User: The target is an N-acetyltransferase from Gammaproteobacteria, possibly a single domain of it, and the binder is a nanobody. Where do they meet?

Target sequence: MIRPYHPTDSDALLDLWLRASLQAHDFVPETFWYEQLPAMRELYLPQAETLVLEEQGQVLGFASLHEQRLAALFVSPDAQGRGLGSQLLDETKRRRNRLELGVYRANTRAVAFYRAGGFVTLDETRDPHTGQPELTMCWSRQ

Starting nanobody: DVQLQESGGGLVQAGGSLRLSCAASGSISKFFVMGWWRQAPGKEREFVARIEINGNTILADSVKGRFTISIDSAENTLALQMNRLKPEDTAVYYCFAIGLFSYWGQGTQVTVSS

Computed backbone of the complex, before any changes:
Amino acid sequence: MIRPYHPTDSDALLDLWLRASLQAHDFVPETFWYEQLPAMRELYLPQAETLVLEEQGQVLGFASLHEQRLAALFVSPDAQGRGLGSQLLDETKRRRNRLELGVYRANTRAVAFYRAGGFVTLDETRDPHTGQPELTMCWSRQ
Amino acid sequence: DVQLQESGGGLVQAGGSLRLSCAASGSISKFFVMGWWRQAPGKEREFVARIEINGNTILADSVKGRFTISIDSAENTLALQMNRLKPEDTAVYYCFAIGLFSYWGQGTQVTVSS
Repeated sequence: MIRPYHPTDSDALLDLWLRASLQAHDFVPETFWYEQLPAMRELYLPQAETLVLEEQGQVLGFASLHEQRLAALFVSPDAQGRGLGSQLLDETKRRRNRLELGVYRANTRAVAFYRAGGFVTLDETRDPHTGQPELTMCWSRQ
Repeated sequence: DVQLQESGGGLVQAGGSLRLSCAASGSISKFFVMGWWRQAPGKEREFVARIEINGNTILADSVKGRFTISIDSAENTLALQMNRLKPEDTAVYYCFAIGLFSYWGQGTQVTVSS
């Protein structure tokens, strides 16, 4: 079930975000992800439209939108391989005619996921947080 | 969106000083982190310095004691004061800002002659 984020979801969502980020980004020091928790709670979440995927009261994934940007999409490591990422992505597409996102080039699983979801690469730059190569990808409704 | 514009680069003798500035097209109060990376010819881009919204600053070991990073809120600018410059500091210096999204400037050349 996909539903709107409520502030009471904050701790569960951030725990999920941290675990998923650590799993997907072994090319980035772990301390970076812990250091981003205050910004996630205080800067990013309050400014985004966030959708929560839950089953039986348990948060299994979320996606965050800001304007035409998909700012985040994460699935719990314990719930991957069940098509939940695709369900979240489809829900974000229902809310926008165009989506733009950034994804680290080294996160080849995420790059493949977005390409299968109809995203194309527009550009490559470097993320100033980590110095890692980052792709800008875009999807538009046909 | 946000545009970042560097200025203050140029040619300077070893031991000299330069002050780089980075102007933002929008209010810098929306950024959590601002800072500088640099790229020397044939090398990877490397971290130089950052300043966080709480005023905390981090500098790379290679520039500690020589460089100072600051924000001028009245001018809506980020600054990098570079003292005791060495030929090894020769690079293109890129401003960055991090808020909801991340932004880079186009870079300014700094050349330190021996």

Reply: The site spans a helical stretch with the target's Ala39, Leu43 and Tyr44, a region with His66, Arg69 and Ala71, and a segment from Thr125 to Gly131. Numbering is sequential along each chain, with no antibody scheme. All structures and binding effects here are model predictions, so experiments might show something different.

User: The starting design is the current lead. What does p.Phe101Gln do in the nanobody's CDR3?

Reply: It is predicted to impair binding severely. Phe101 rests against the target's His66 and Arg69, whereas the glutamine variant has no reliable placement. An aromatic face suits those flat side chains, and a flexible amide probably cannot replace it.

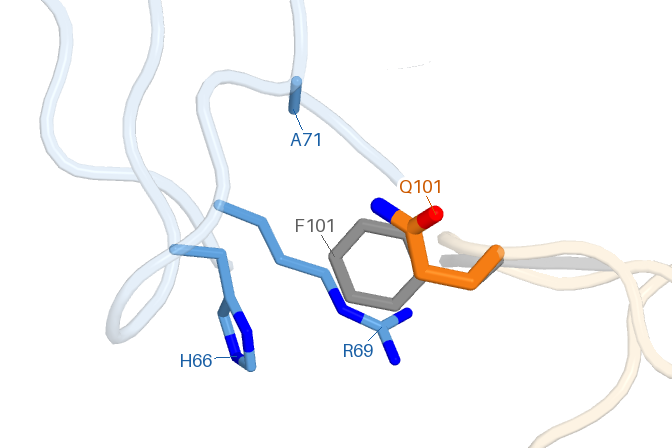
p.Phe101Gln overlaid on the earlier pose near the target's His66, Arg69 and Ala71, with the old side chain gray, the new one orange and target residues blue. Each close-up shows one of several predicted models, with close polar atoms joined by dashes; the text goes by what most predictions agree on, which may be fewer bonds.

User: What about p.Phe101Arg?

Reply: The calculation strongly disfavors it and yields no dependable complex. Besides removing the ring, it would put a positive charge near the target's Arg69, where repulsion is plausible.

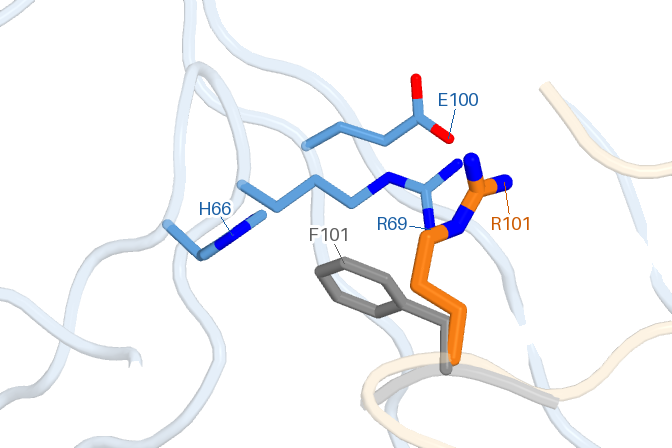
p.Phe101Arg overlaid on the earlier pose, with the target's His66, Arg69 and Glu100.

User: How does p.Phe96Glu fare, at the base of CDR3?

Reply: It ranks far lower. Phe96 lies against the target's Pro128, and with glutamate the binding arrangement becomes uncertain. Proline pairs well with aromatic rings and offers nothing to compensate a buried charge, which may explain the loss.

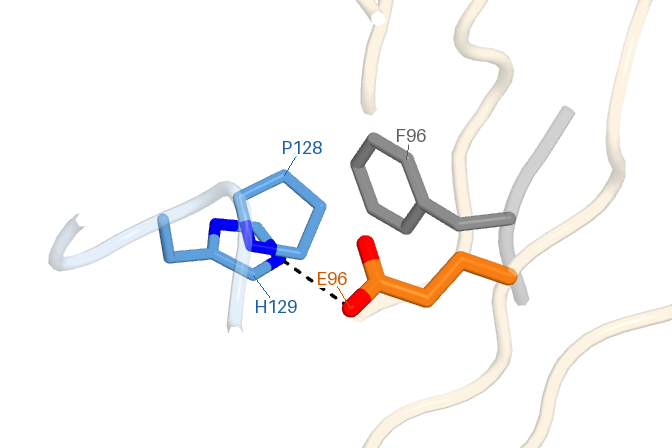
p.Phe96Glu beside the target's Pro128 and His129.

User: And p.Ile98Phe, further along that loop?

Reply: This variant comes out far behind in the prediction. Ile98 contacts the target's Pro128 and His129, but the model cannot place the phenylalanine variant with confidence. The ring may be too bulky for that space.

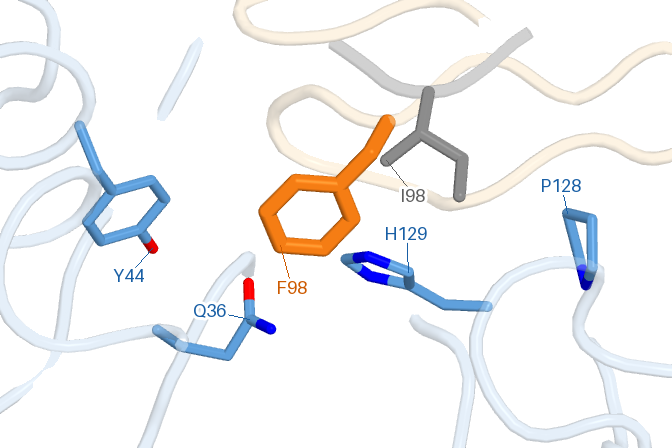
p.Ile98Phe among the target's Gln36, Tyr44, Pro128 and His129.

User: What follows from p.Tyr103Ala, at the end of CDR3?

Reply: It is computed to be highly unfavorable. Tyr103 has no consistent contact with the target, yet the alanine variant loses a well-defined pose. Contacts do not explain this, though the tyrosine might support the loop's shape.

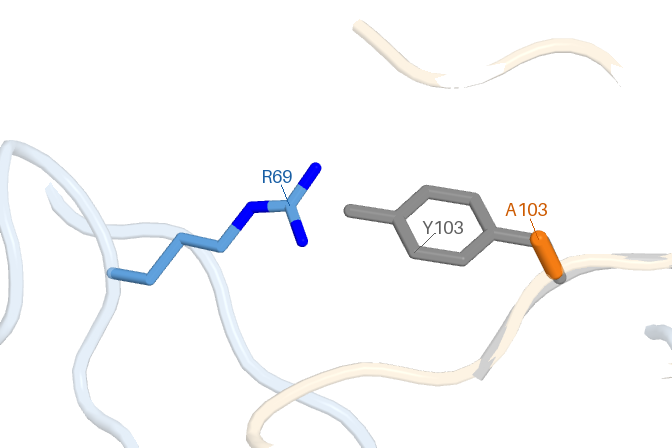
p.Tyr103Ala overlaid on the earlier pose, with the target's Arg69.

User: Where does p.Phe101Tyr land?

Reply: It ranks far below the current lead, with no trustworthy pose. Tyrosine keeps the ring that meets the target's His66 and Arg69, so aromaticity alone is insufficient. The added hydroxyl may lack room or a hydrogen-bond partner.

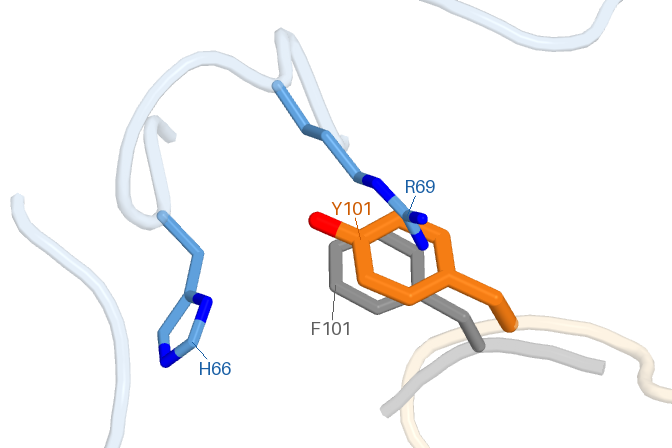
p.Phe101Tyr overlaid on the earlier pose, with the target's His66 and Arg69.

User: What is the result for p.Ile98Tyr?

Reply: The calculation disfavors it heavily. Isoleucine's fit against the target's Pro128 and His129 gives way to an uncertain complex. As with phenylalanine, a large ring seems hard to accommodate here.

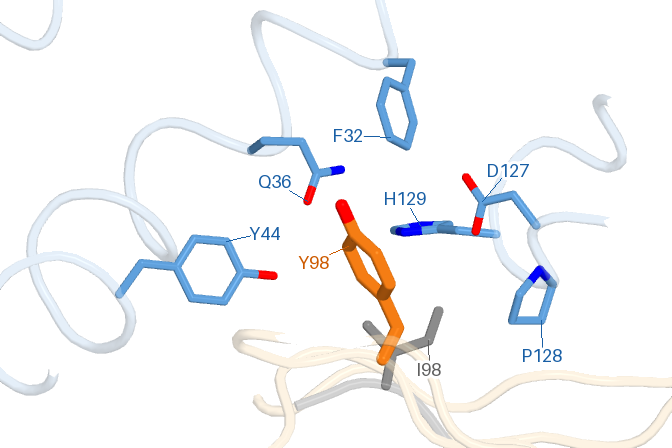
p.Ile98Tyr among the target's Phe32, Gln36, Tyr44, Asp127, Pro128 and His129.

User: How about p.Phe96Leu?

Reply: It is predicted to impair binding greatly, and no clear pose emerges. Leucine is hydrophobic but lacks the flat face that Phe96 presents to the target's Pro128, suggesting that shape matters as well as nonpolar character.

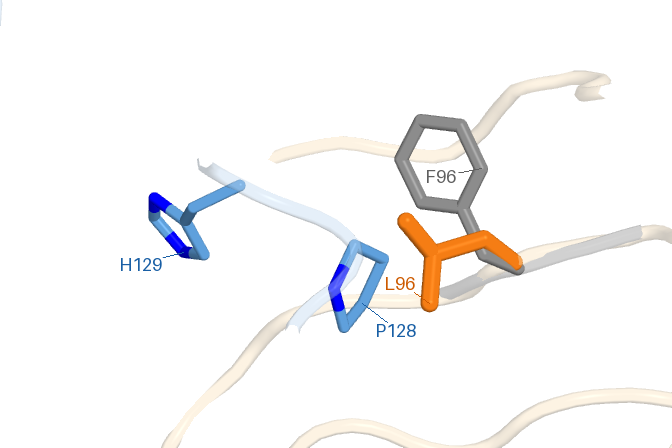
p.Phe96Leu overlaid on the earlier pose, with the target's Pro128 and His129.

User: And p.Phe96Tyr?

Reply: It ranks lower, though the drop is smaller than with glutamate or leucine. The pose is again uncertain. Keeping a ring for the target's Pro128 may limit the damage, while the hydroxyl apparently still carries a cost.

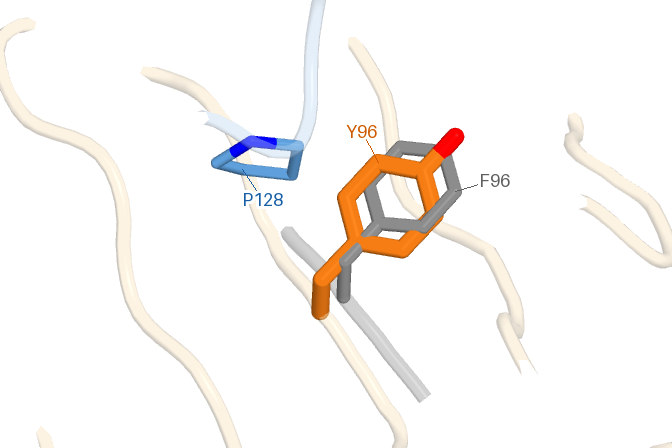
p.Phe96Tyr beside the target's Pro128.

User: What does p.Tyr103Arg do?

Reply: It comes out far behind in the prediction, without a convincing complex. There is again no steady target contact to lose. Since both a small and a long replacement fare badly, the tyrosine itself may help organize CDR3.

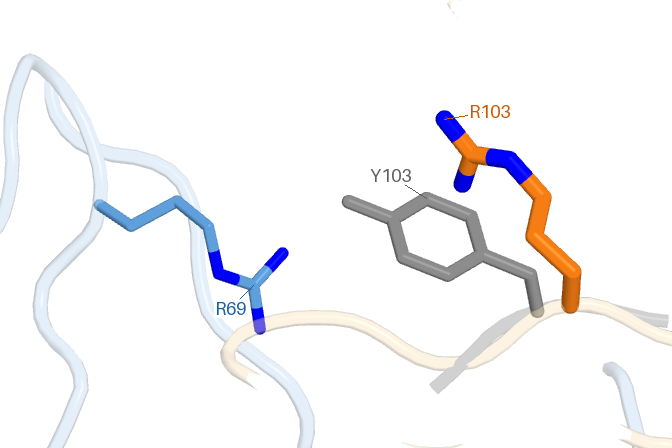
p.Tyr103Arg shown with the target's Arg69.

User: How does p.Ile98Thr compare?

Reply: It is predicted to improve binding and becomes the current lead. Thr98 keeps isoleucine's contact with the target's His129 but gives up Pro128. Elsewhere, the nanobody's Phe32, Val33 and Trp37 gain contacts with the target's Gln36, His129 and Arg126, respectively. A smaller branched side chain may let the surrounding surfaces settle together.

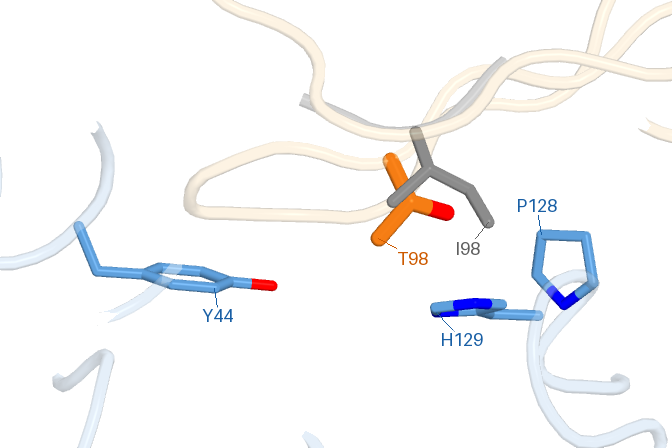
p.Ile98Thr with the target's Tyr44, Pro128 and His129.

User: On that background, what does p.Phe32Thr do in CDR1?

Reply: The calculation strongly favors it, so the current lead now carries both threonines. The nanobody's Phe32 spreads across the target's Gln36, Ala39, Leu43, Tyr44 and His129. Thr32 touches just Tyr44 and forms a hydrogen bond with it. That polar pairing, perhaps with relief of crowding, seems worth more than the broad coverage.

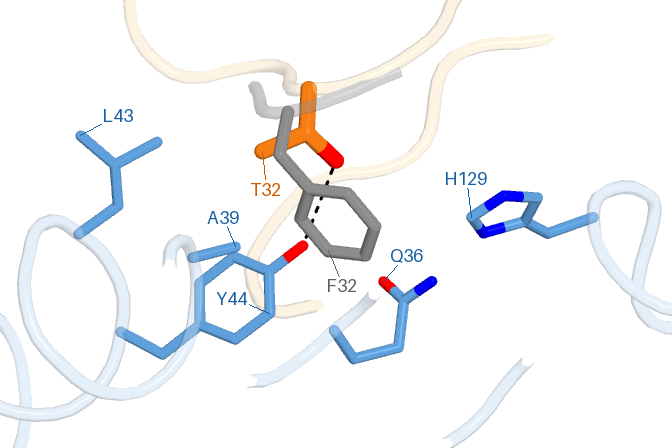
p.Phe32Thr with the target's Gln36, Ala39, Leu43, Tyr44 and His129.

User: What happens with p.Phe101Asn?

Reply: It is computed to be very unfavorable. In the current lead, Phe101 covers the target's His66, Arg69 and Ala71, while the asparagine variant cannot be positioned reliably. A short polar side chain probably leaves that patch unfilled.

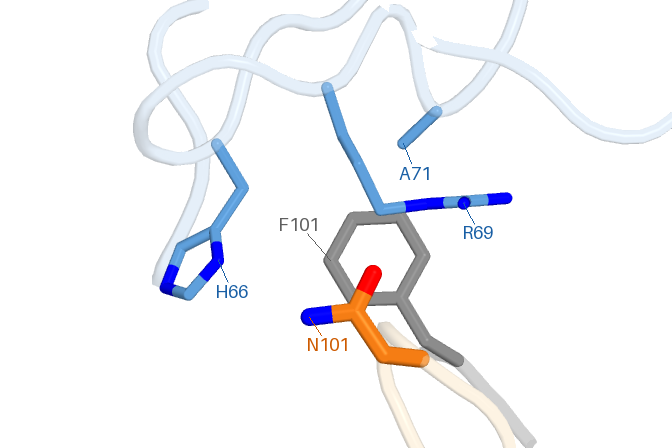
p.Phe101Asn with the target's His66, Arg69 and Ala71.

User: And its neighbor, with p.Leu100Ile?

Reply: That variant ranks far lower. Leu100 reaches the target's Tyr44, His66 and Ala71, and isoleucine keeps Tyr44 and His66 but misses Ala71. The two are isomers, so branching closer to the backbone likely spoils the fit.

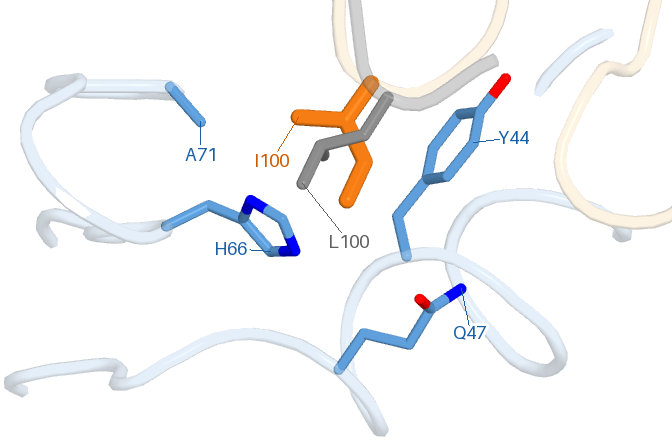
p.Leu100Ile with the target's Tyr44, Gln47, His66 and Ala71.

User: What is the effect of p.Ser102Asp, also in CDR3?

Reply: It is predicted to impair binding sharply. Ser102 hydrogen-bonds to the target's Asp127 and touches Pro128, whereas the variant's pose is unresolved. Aspartate would replace a hydrogen-bond donor with a negative charge beside another, a likely source of repulsion.

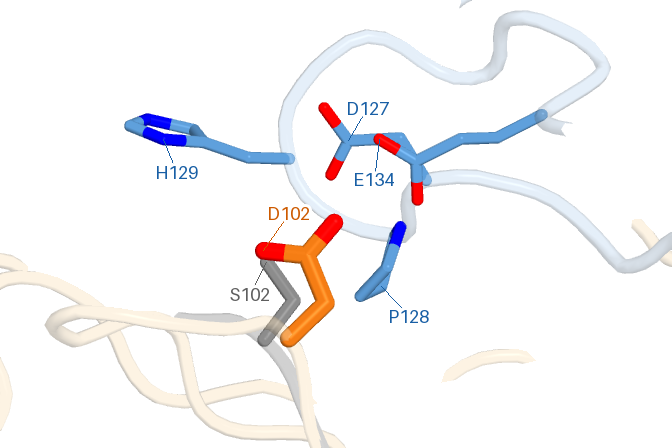
p.Ser102Asp overlaid on the earlier pose, with the target's Asp127, Pro128, His129 and Glu134.

User: How does p.Gly99Ser fare in the same loop?

Reply: It is strongly disfavored by the calculation. Both glycine and serine make a backbone hydrogen bond to the target's Tyr44, so the contacts leave this unexplained. The loop may need glycine's conformational freedom or its lack of a side chain.

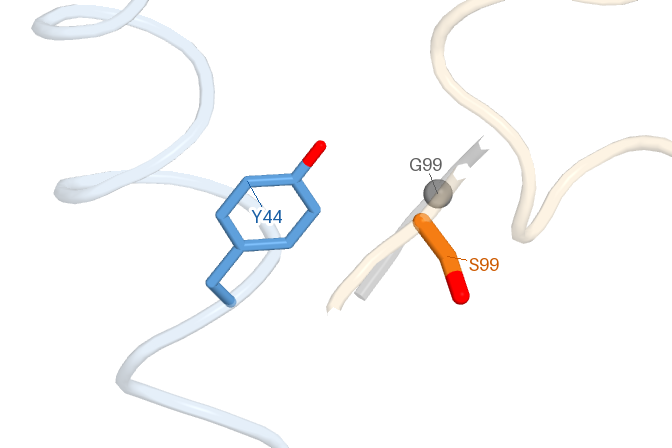
p.Gly99Ser beside the target's Tyr44.

User: What about p.Arg50Gln in CDR2?

Reply: The prediction is essentially unchanged, and the current lead keeps Arg50. Either residue only grazes the target's His129, so the positive charge seems to contribute little.

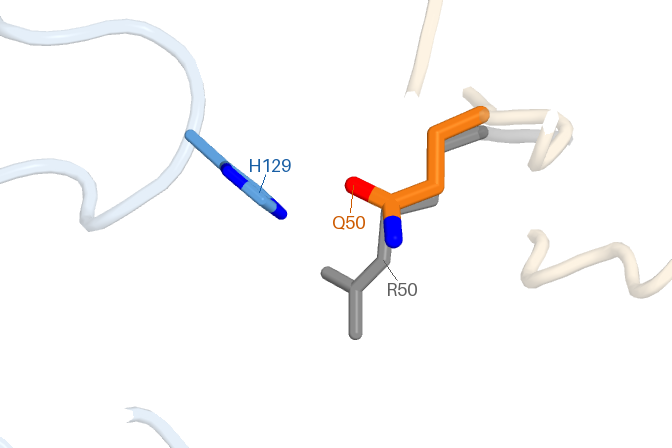
p.Arg50Gln near the target's His129.

User: And p.Thr98Val?

Reply: It comes out ahead in the prediction and becomes the current lead. Both residues lie against the target's His129, so the contacts alone do not explain the gain. Valine swaps threonine's hydroxyl for a methyl, which may suit a sheltered spot while staying smaller than isoleucine.

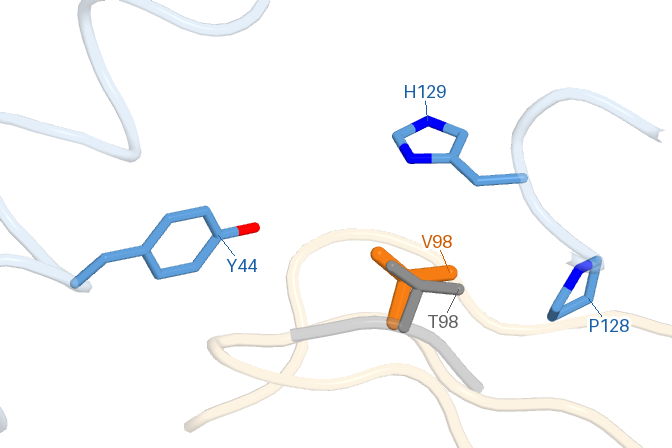
p.Thr98Val with the target's Tyr44, Pro128 and His129.

User: Which design is best overall?

Reply: The one carrying p.Phe32Thr+p.Ile98Val ranks far higher than the start, and its interface is predicted with confidence.

Final nanobody: DVQLQESGGGLVQAGGSLRLSCAASGSISKFTVMGWWRQAPGKEREFVARIEINGNTILADSVKGRFTISIDSAENTLALQMNRLKPEDTAVYYCFAVGLFSYWGQGTQVTVSS

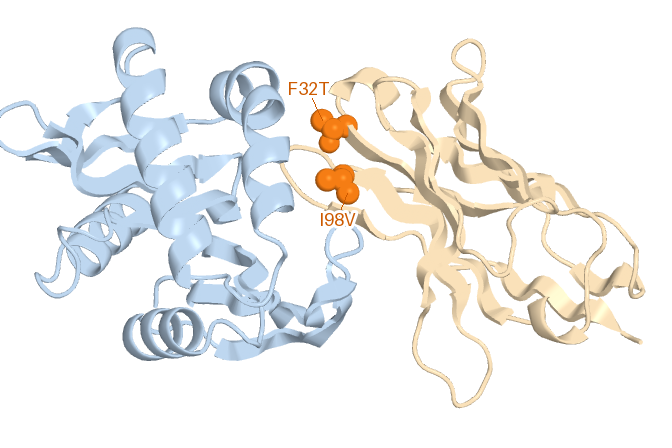
The whole final complex, with the target pale blue, the nanobody pale orange and the side chains that differ from the start as orange spheres.

User: What does this target want from a binder?

Reply: The predictions favor a closely fitted CDR3. The nanobody's Leu100 and Phe101 cover the target's His66 and Ala71, with the leucine also reaching Tyr44 and the phenylalanine Arg69. Phe96 supplies a ring for the target's Pro128, and Ser102 a hydroxyl for Asp127. Small side chains are favored nearby: valine at 98 against the target's His129, and threonine at 32 and glycine at 99, which both hydrogen-bond to Tyr44.

The framework contributes modelled contacts too, though no variant tests them. The nanobody's Trp37 and Trp104 lie along the target's Arg126 and Pro128 and bond to that segment's backbone, while Glu44 and Asp1 form salt bridges with Arg126 and Arg69, respectively.

The predictions argue against rings at nanobody position 98, an acid at 102, serine at 99, and replacing Phe96, Phe101 or Tyr103. Even isoleucine for Leu100 is disfavored, so at this site a side chain's exact shape appears to matter as much as its chemical class.